# An antibody Fv against a CENP-V/GFA domain-containing protein

The target is a CENP-V/GFA domain-containing protein from Pseudomonadota, possibly just one domain of it.

Target sequence: MHIDGQCHCGQITFEAEIDPETVSVCHCRDCQTLTGSPFRVTAICTKADVKLTAGTPRIYGKRGDNGRMRFQHFCADCGSPLFTSGEGDQEDDWGIRWGSIRQRDKLRPVRQIWCQSAAVWIDAVPLLAGRPQD

Starting Fv: VH: EVQLQQSGPELVKPGASVKISCKTSGYDLSLAIIYWVKQSLGKSLEWIGGNNIAFDQITYKQFFKGKATLTVDKSSSTAYMELRSLTSEDSAVYYCARLDPHPELLGNFWGQGTSVTVSS VL: DIVMTQSQKFMSTSVGDRVSVTCKSSQNVGKTVAWYQQKPGQSPKALIYSASSRYSGVPDHFTGSGSGTDFTLTISNVQSADLAEYFCQQDYRYPWTFGGGTKLEIK

Backbone model:
Amino acid sequence: MHIDGQCHCGQITFEAEIDPETVSVCHCRDCQTLTGSPFRVTAICTKADVKLTAGTPRIYGKRGDNGRMRFQHFCADCGSPLFTSGEGDQEDDWGIRWGSIRQRDKLRPVRQIWCQSAAVWIDAVPLLAGRPQD
Amino acid sequence: EVQLQQSGPELVKPGASVKISCKTSGYDLSLAIIYWVKQSLGKSLEWIGGNNIAFDQITYKQFFKGKATLTVDKSSSTAYMELRSLTSEDSAVYYCARLDPHPELLGNFWGQGTSVTVSS
Amino acid sequence: DIVMTQSQKFMSTSVGDRVSVTCKSSQNVGKTVAWYQQKPGQSPKALIYSASSRYSGVPDHFTGSGSGTDFTLTISNVQSADLAEYFCQQDYRYPWTFGGGTKLEIK
Repeated sequence: MHIDGQCHCGQITFEAEIDPETVSVCHCRDCQTLTGSPFRVTAICTKADVKLTAGTPRIYGKRGDNGRMRFQHFCADCGSPLFTSGEGDQEDDWGIRWGSIRQRDKLRPVRQIWCQSAAVWIDAVPLLAGRPQD
Repeated sequence: EVQLQQSGPELVKPGASVKISCKTSGYDLSLAIIYWVKQSLGKSLEWIGGNNIAFDQITYKQFFKGKATLTVDKSSSTAYMELRSLTSEDSAVYYCARLDPHPELLGNFWGQGTSVTVSS
Repeated sequence: DIVMTQSQKFMSTSVGDRVSVTCKSSQNVGKTVAWYQQKPGQSPKALIYSASSRYSGVPDHFTGSGSGTDFTLTISNVQSADLAEYFCQQDYRYPWTFGGGTKLEIK
């Protein structure tokens, strides 16, 4: 599936080839902090699947529990997260942040991981009082 | 500190090819962008192309497609630009530069330049 | 390609003065502009990224400003060591492009 996307301010744009069946949710606490959300939604792909079309992301590196660096690519102007990538033998292991994909309404999560860290209230969200607009 | 050491001056005949090396020191290249710039005598800087290594993405200015070929050898931390089918219009100083978006090495560092002289 | 225009090719100033080097892009590039200094006989040195952010080690008398299409490098309290040519550059879209340069002459 061919997709395109951007950061919120539009200064960084990209194209990619993704498999919709790779879209996943992660509930881990690092993902919660890095996204500012109860879970991360990411399309999994390889380094070769992604192409920048404008701008250059800033990179933040963090060592995971296995001692490997995981890189977060983001827009330094608006703060939008865009990609994750790995180090060394994980260099081809990439993720695209679902919220930055223009076609995201066609991309539904097919699995979830780190459910033991899921927000205890995640199942209650549909039951909250809601308004169609602010 | 990141330093870029370019190969020495080239004096060549029309039709020949040259391959300019750009050896970097400091951090690993895996997240860097290596780009190349032409400067003819008394003229401005002209971007030739770049290799965004994190994305395996090589881009050329249209005029330099077919003229320049950019490669990188990560194991030796060396980037290369090959210029082919040289003419007198290719006589210039050629710079390599390294842009590092990584927070520990946020920088934009330039080599010393390589003079290429094409004499008929 | 995005054209970067530096309308002044030469500027003359004195030590202690304030000078502004201007740069205009042919289309909106947001803040994705860099500034470079090239002293005579030397390679370029990057001064500014993202229109206004200084690279490490760049003196604070260099100030970048602007967004969209109009950009300025301001040199306050000009020093004799600031004798150089100054280039703007957009890194918004490929191919990246440079301005024509502005040569600063110190009286």

All structures and changes in binding here are predictions, and nothing has been measured. Numbering runs sequentially along each chain, without an antibody scheme.

In the starting design, heavy-chain F55 in CDR-H2 sits against the target's V50, L52, H73, F83 and W94. CDR-H3 lies along target R58 to Y60, while the light chain meets target Q11, A54 and G55. Each mutant is compared with the parent, the best design so far.

## CDR-H2 and the CDR3 loops

The first swap is heavy-chain A54->V, at an alanine that only grazes target K47 and W94. Predicted affinity is essentially unchanged, and the parent stays. The valine rests against target H73 and its backbone hydrogen-bonds to K47, apparently with no net benefit.

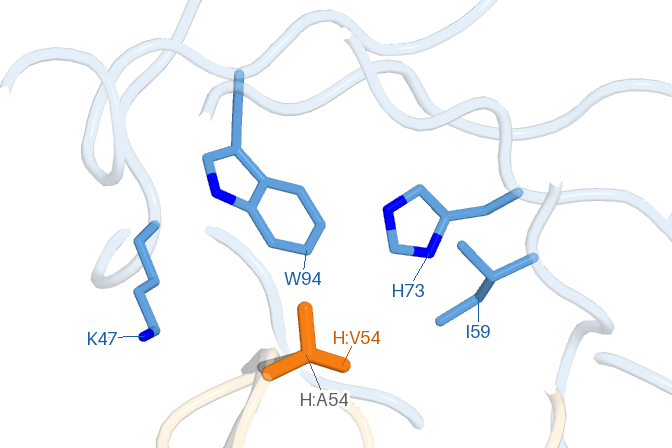
Heavy-chain A54->V near target K47, I59, H73 and W94, with the old side chain gray, the new one orange and target residues blue. In every panel, a dashed line is a polar contact in that particular model; a bond that most other predictions lack is treated as absent in the text.

Next comes heavy-chain H102->A / light-chain Y92->N. The histidine brushes target I59, while the tyrosine lies against target Q11 and A54 and shares a backbone hydrogen bond with G55. The modelled interaction gets stronger, and this mutant becomes the parent. The alanine remains peripheral. The asparagine keeps the G55 bond and trades ring packing for a hydrogen bond to Q11's backbone. A small polar group may suit that spot, though either swap could be responsible.

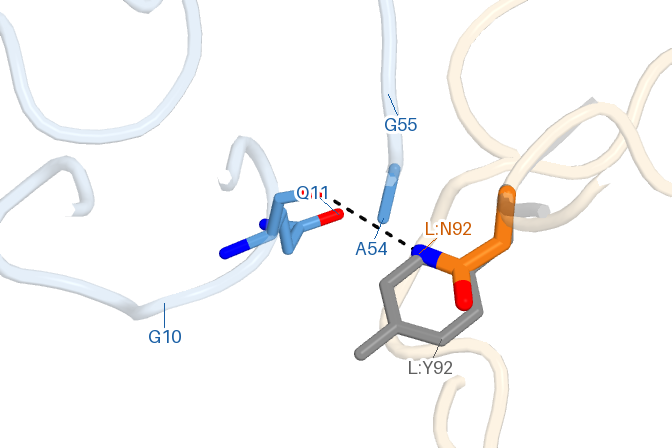
Light-chain Y92->N beside target G10, Q11, A54 and G55.

Heavy-chain P101->I / light-chain K31->G / light-chain R93->K reaches across both chains. The proline packs against target I59 and pairs with its backbone. The lysine forms a salt bridge with target D77 and a backbone hydrogen bond to Q11, and the arginine leans on target A54. Predicted affinity is much lower. Isoleucine preserves the I59 contacts, but the other two positions largely disengage, and light-chain N92 loses its bond to Q11. Those losses, or a CDR-H3 loosened without its proline, could explain the drop.

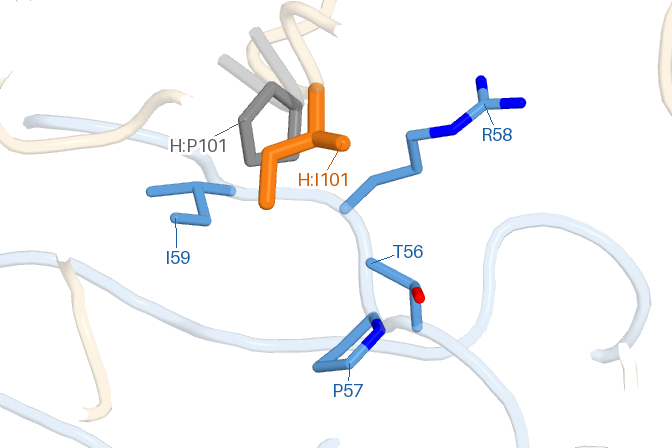
Heavy-chain P101->I with target T56, P57, R58 and I59.

## CDR-L1 and the surrounding interface

In light-chain T32->L / W96->N, the threonine starts against target Q11 and the tryptophan hardly reaches target T56. The modelled interaction gets weaker. Leucine still meets Q11, while asparagine makes no lasting target contact. The contacts explain little, but the tryptophan may support the junction between the antibody's chains.

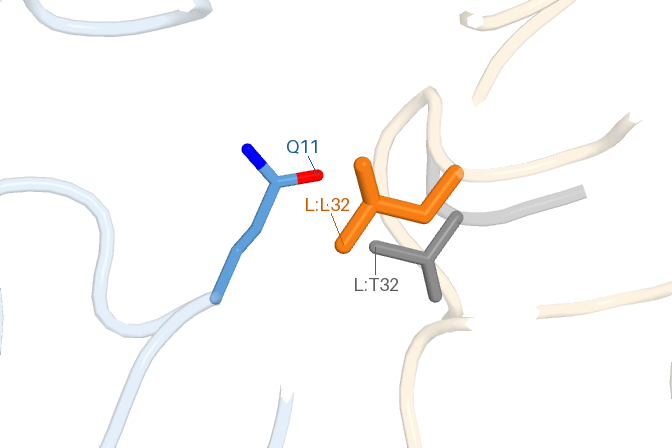
Light-chain T32->L next to target Q11.

Heavy-chain F55->A / heavy-chain L106->M / light-chain G30->N replaces the ring in the target's V50, L52, H73, F83 and W94 patch, a leucine against target R58, and a glycine skimming target Q11. Predicted affinity falls sharply. The mutant has no reliable docked arrangement, so its contacts cannot be read. Stripping the ring from a largely hydrophobic patch is a plausible cause, though it is not tested alone.

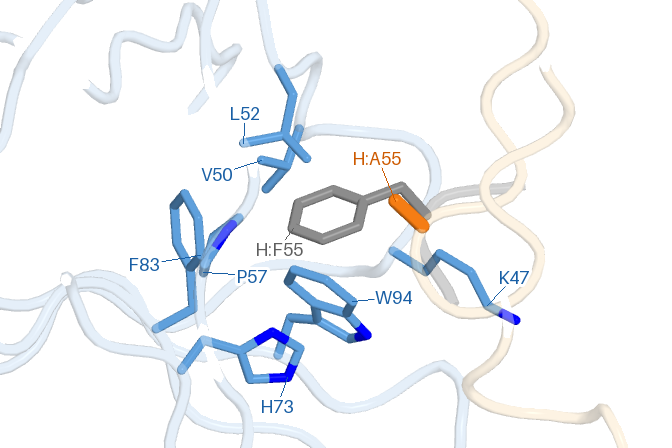
Heavy-chain F55->A amid target K47, V50, L52, P57, H73, F83 and W94.

Light-chain G30->F changes that same glycine, with its faint touch on target Q11. Predicted affinity is higher, and the swap is carried forward. The ring settles against target G10 and Q11, probably covering loop surface that glycine leaves bare. This seems to outweigh the loss of light-chain K31's backbone bond to Q11.

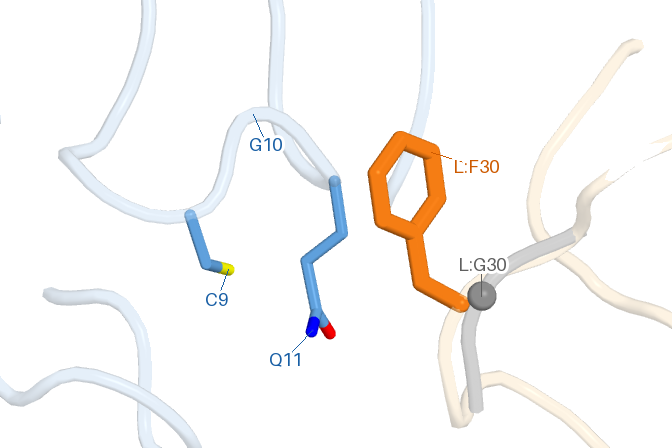
Light-chain G30->F beside target C9, G10 and Q11.

Light-chain Y49->P alters a framework tyrosine at the fringe of target R58. The modelled interaction holds about level, and the parent is kept. Proline has no persistent target contact, suggesting the tyrosine's touch contributes little.

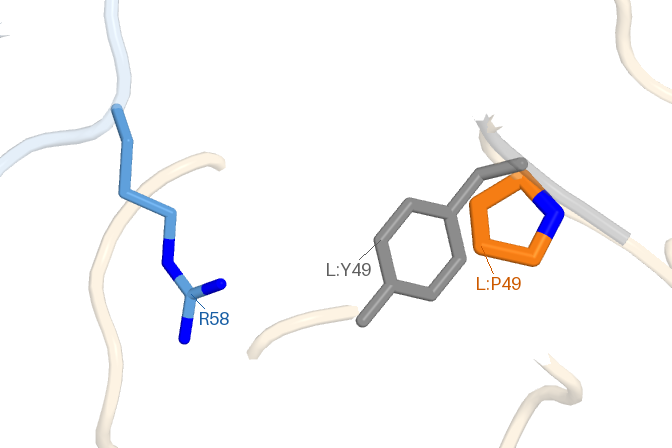
Light-chain Y49->P near target R58.

## CDR-H3 and the light-chain loops

The next mutant is heavy-chain A102->D / light-chain T32->N / light-chain N92->Y. In this parent, the alanine and threonine lightly touch target I59 and Q11 respectively, and the asparagine pairs with target G55's backbone. The modelled interaction gets weaker. The new asparagine hydrogen-bonds to Q11 and the tyrosine regains its original packing, but light-chain K31 loses its salt bridge to target D77. That loss, or placing a charge near hydrophobic I59, may outweigh the added contacts.

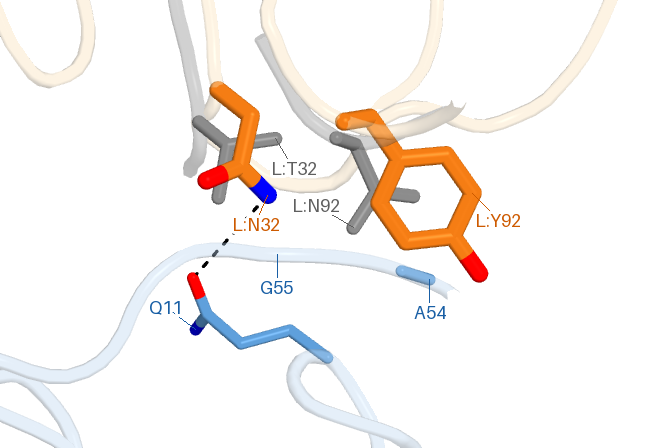
Light-chain N92->Y / T32->N with target Q11, A54 and G55.

Heavy-chain P101->D / light-chain K31->D / light-chain R93->T revisits the residues that engage target I59, D77 and A54, respectively. Predicted affinity is far lower. The heavy-chain aspartate keeps the backbone bond and gains a salt bridge to target R58, but both it and heavy-chain P103 lose packing against I59. The light-chain aspartate faces the like charge of D77, and threonine scarcely reaches A54. Repulsion and lost packing probably both contribute.

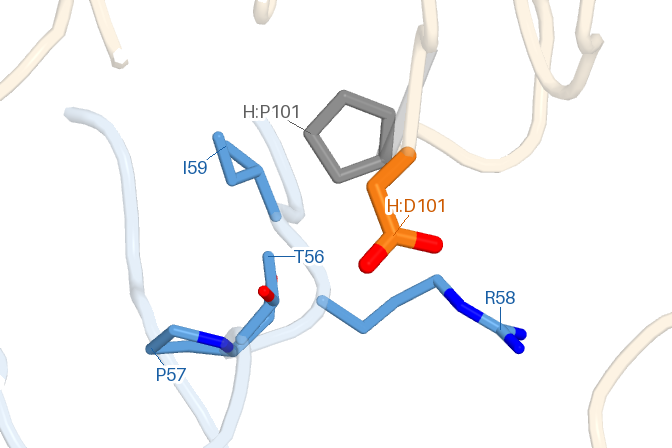
Heavy-chain P101->D alongside target T56, P57, R58 and I59.

Light-chain F30->A / R93->W exchanges the ring on target G10 and Q11 and the arginine on target A54. The modelled interaction gets much weaker. Tryptophan still lies against A54, but alanine only grazes Q11. Heavy-chain P103's packing on target I59 and light-chain K31's salt bridge also disappear. The result fits the earlier benefit of phenylalanine, although the bulky tryptophan may share the blame.

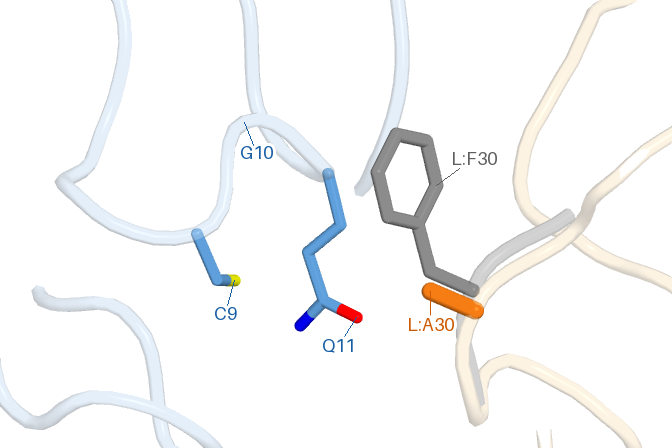
Light-chain F30->A by target C9, G10 and Q11.

In heavy-chain A54->V / P103->S / L105->P, the alanine brushes target K47 and W94, the proline rests on target I59, and the leucine has no stable target contact. The modelled interaction gets stronger, making this the new parent. Valine now packs against I59 and W94. The backbones of heavy-chain S103 and P101 hydrogen-bond to target R58, which the new proline just touches. Heavy-chain A102 gains packing on I59 and heavy-chain F55 on target P57.

Meanwhile, heavy-chain L31 leaves I59, heavy-chain F55 leaves target H73, and light-chain K31 loses its salt bridge. Since the valine swap alone was neutral in the starting design, a reshaped CDR-H3 may be the source of the gain, perhaps working together with it.

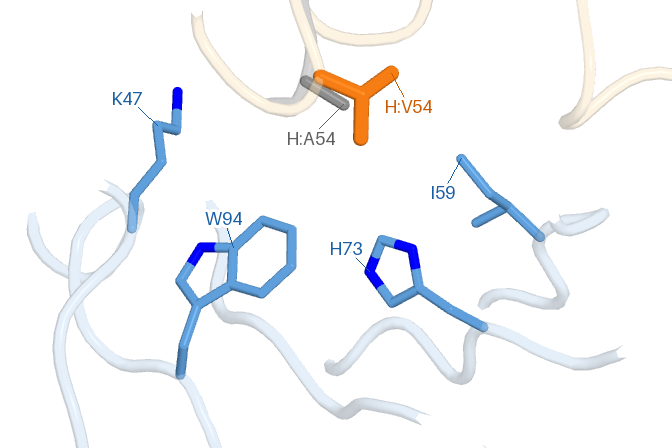
Heavy-chain A54->V among target K47, I59, H73 and W94.

## CDR-L3 and the heavy-chain loops

Light-chain R93->N shortens the side chain lying against target A54. Predicted affinity stays about the same, and the parent stands. Asparagine makes no consistent target contact, so this packing looks dispensable here. That hints that other swaps drove the earlier declines involving this position.

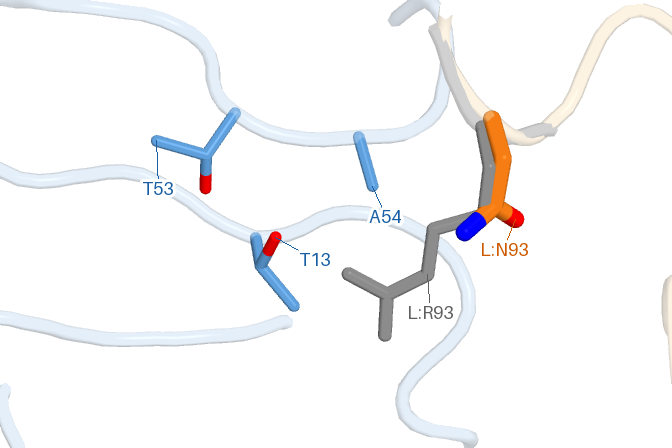
Light-chain R93->N near target T13, T53 and A54.

Light-chain D91->N removes a charge from a residue with only glancing contact to target G55 and T56. The modelled interaction hardly shifts, and the swap is not kept. Asparagine touches them just as lightly, so the charge seems unimportant.

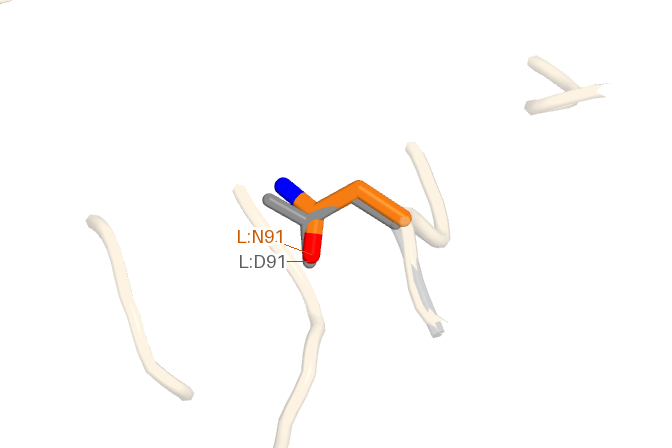
Light-chain D91->N, with no target residue close enough to be drawn.

Heavy-chain F55->V / light-chain N92->L changes the ring now contacting target V50, L52, P57, F83 and W94, and the asparagine paired with target G55's backbone. Predicted affinity is lower. Valine reaches only L52 and W94. Leucine keeps the G55 bond and adds packing on target Q11, and heavy-chain D56 gains a salt bridge to target K47. An underfilled hydrophobic patch is the likely cost, though the swaps are not separated.

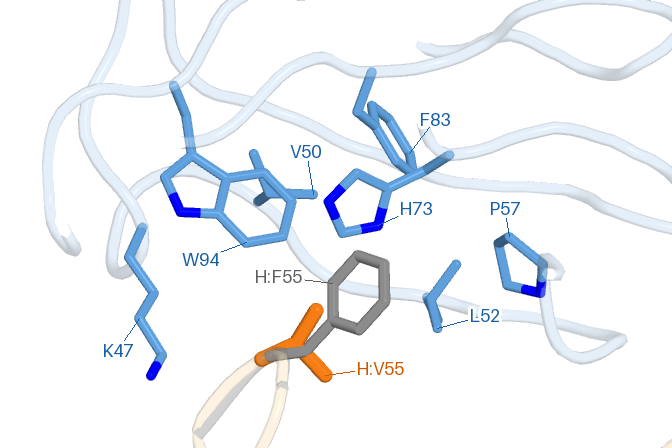
Heavy-chain F55->V with target K47, V50, L52, P57, H73, F83 and W94.

Heavy-chain P105->R replaces a proline that just brushes target R58. The modelled interaction gets far weaker, and no trustworthy binding arrangement emerges. Arginine may repel R58 and also remove a constraint on the loop's shape.

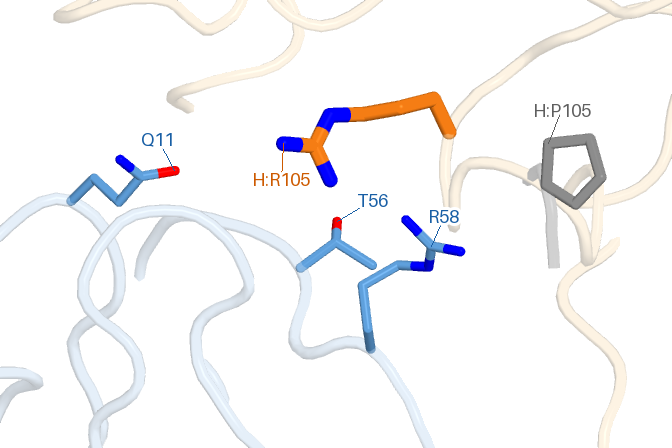
Heavy-chain P105->R laid onto the parent's pose, near target Q11, T56 and R58.

## What the target wants

The best design carries heavy-chain A54->V / H102->A / P103->S / L105->P and light-chain G30->F / Y92->N. Its predicted affinity is much higher than the starting design's, and its interface is modelled with confidence.

Final Fv: VH: EVQLQQSGPELVKPGASVKISCKTSGYDLSLAIIYWVKQSLGKSLEWIGGNNIVFDQITYKQFFKGKATLTVDKSSSTAYMELRSLTSEDSAVYYCARLDPASEPLGNFWGQGTSVTVSS VL: DIVMTQSQKFMSTSVGDRVSVTCKSSQNVFKTVAWYQQKPGQSPKALIYSASSRYSGVPDHFTGSGSGTDFTLTISNVQSADLAEYFCQQDNRYPWTFGGGTKLEIK

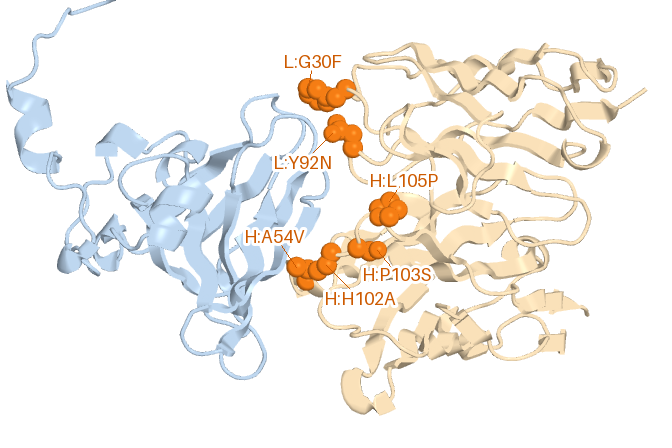
The whole final complex, with the target pale blue, the binder pale orange and side chains that differ from the start as orange spheres.

The predictions favor a large aromatic side chain at heavy-chain 55, filling the target patch around L52, F83 and W94, with valine beside it at heavy-chain 54. They also favor phenylalanine at light-chain 30 over target G10 and Q11, the clearest gain from a lone swap. Light-chain 92 pairs with target G55 through its backbone, and the preferred combinations have asparagine there.

Along target R58 and I59, the favored CDR-H3 has proline at heavy-chain 101 and 105 and small residues at 102 and 103. It offers R58 backbone hydrogen bonds, packing from heavy-chain L106 and a salt bridge from heavy-chain E104.

The predictions argue against arginine at heavy-chain 105 and, less directly, against shrinking either phenylalanine, replacing heavy-chain P101 or putting an acid opposite target D77. Light-chain 49, 91 and 93 each tolerate the lone swap tried. An added contact is not enough in itself, since several mutants gain a hydrogen bond or salt bridge and still have lower predicted affinity.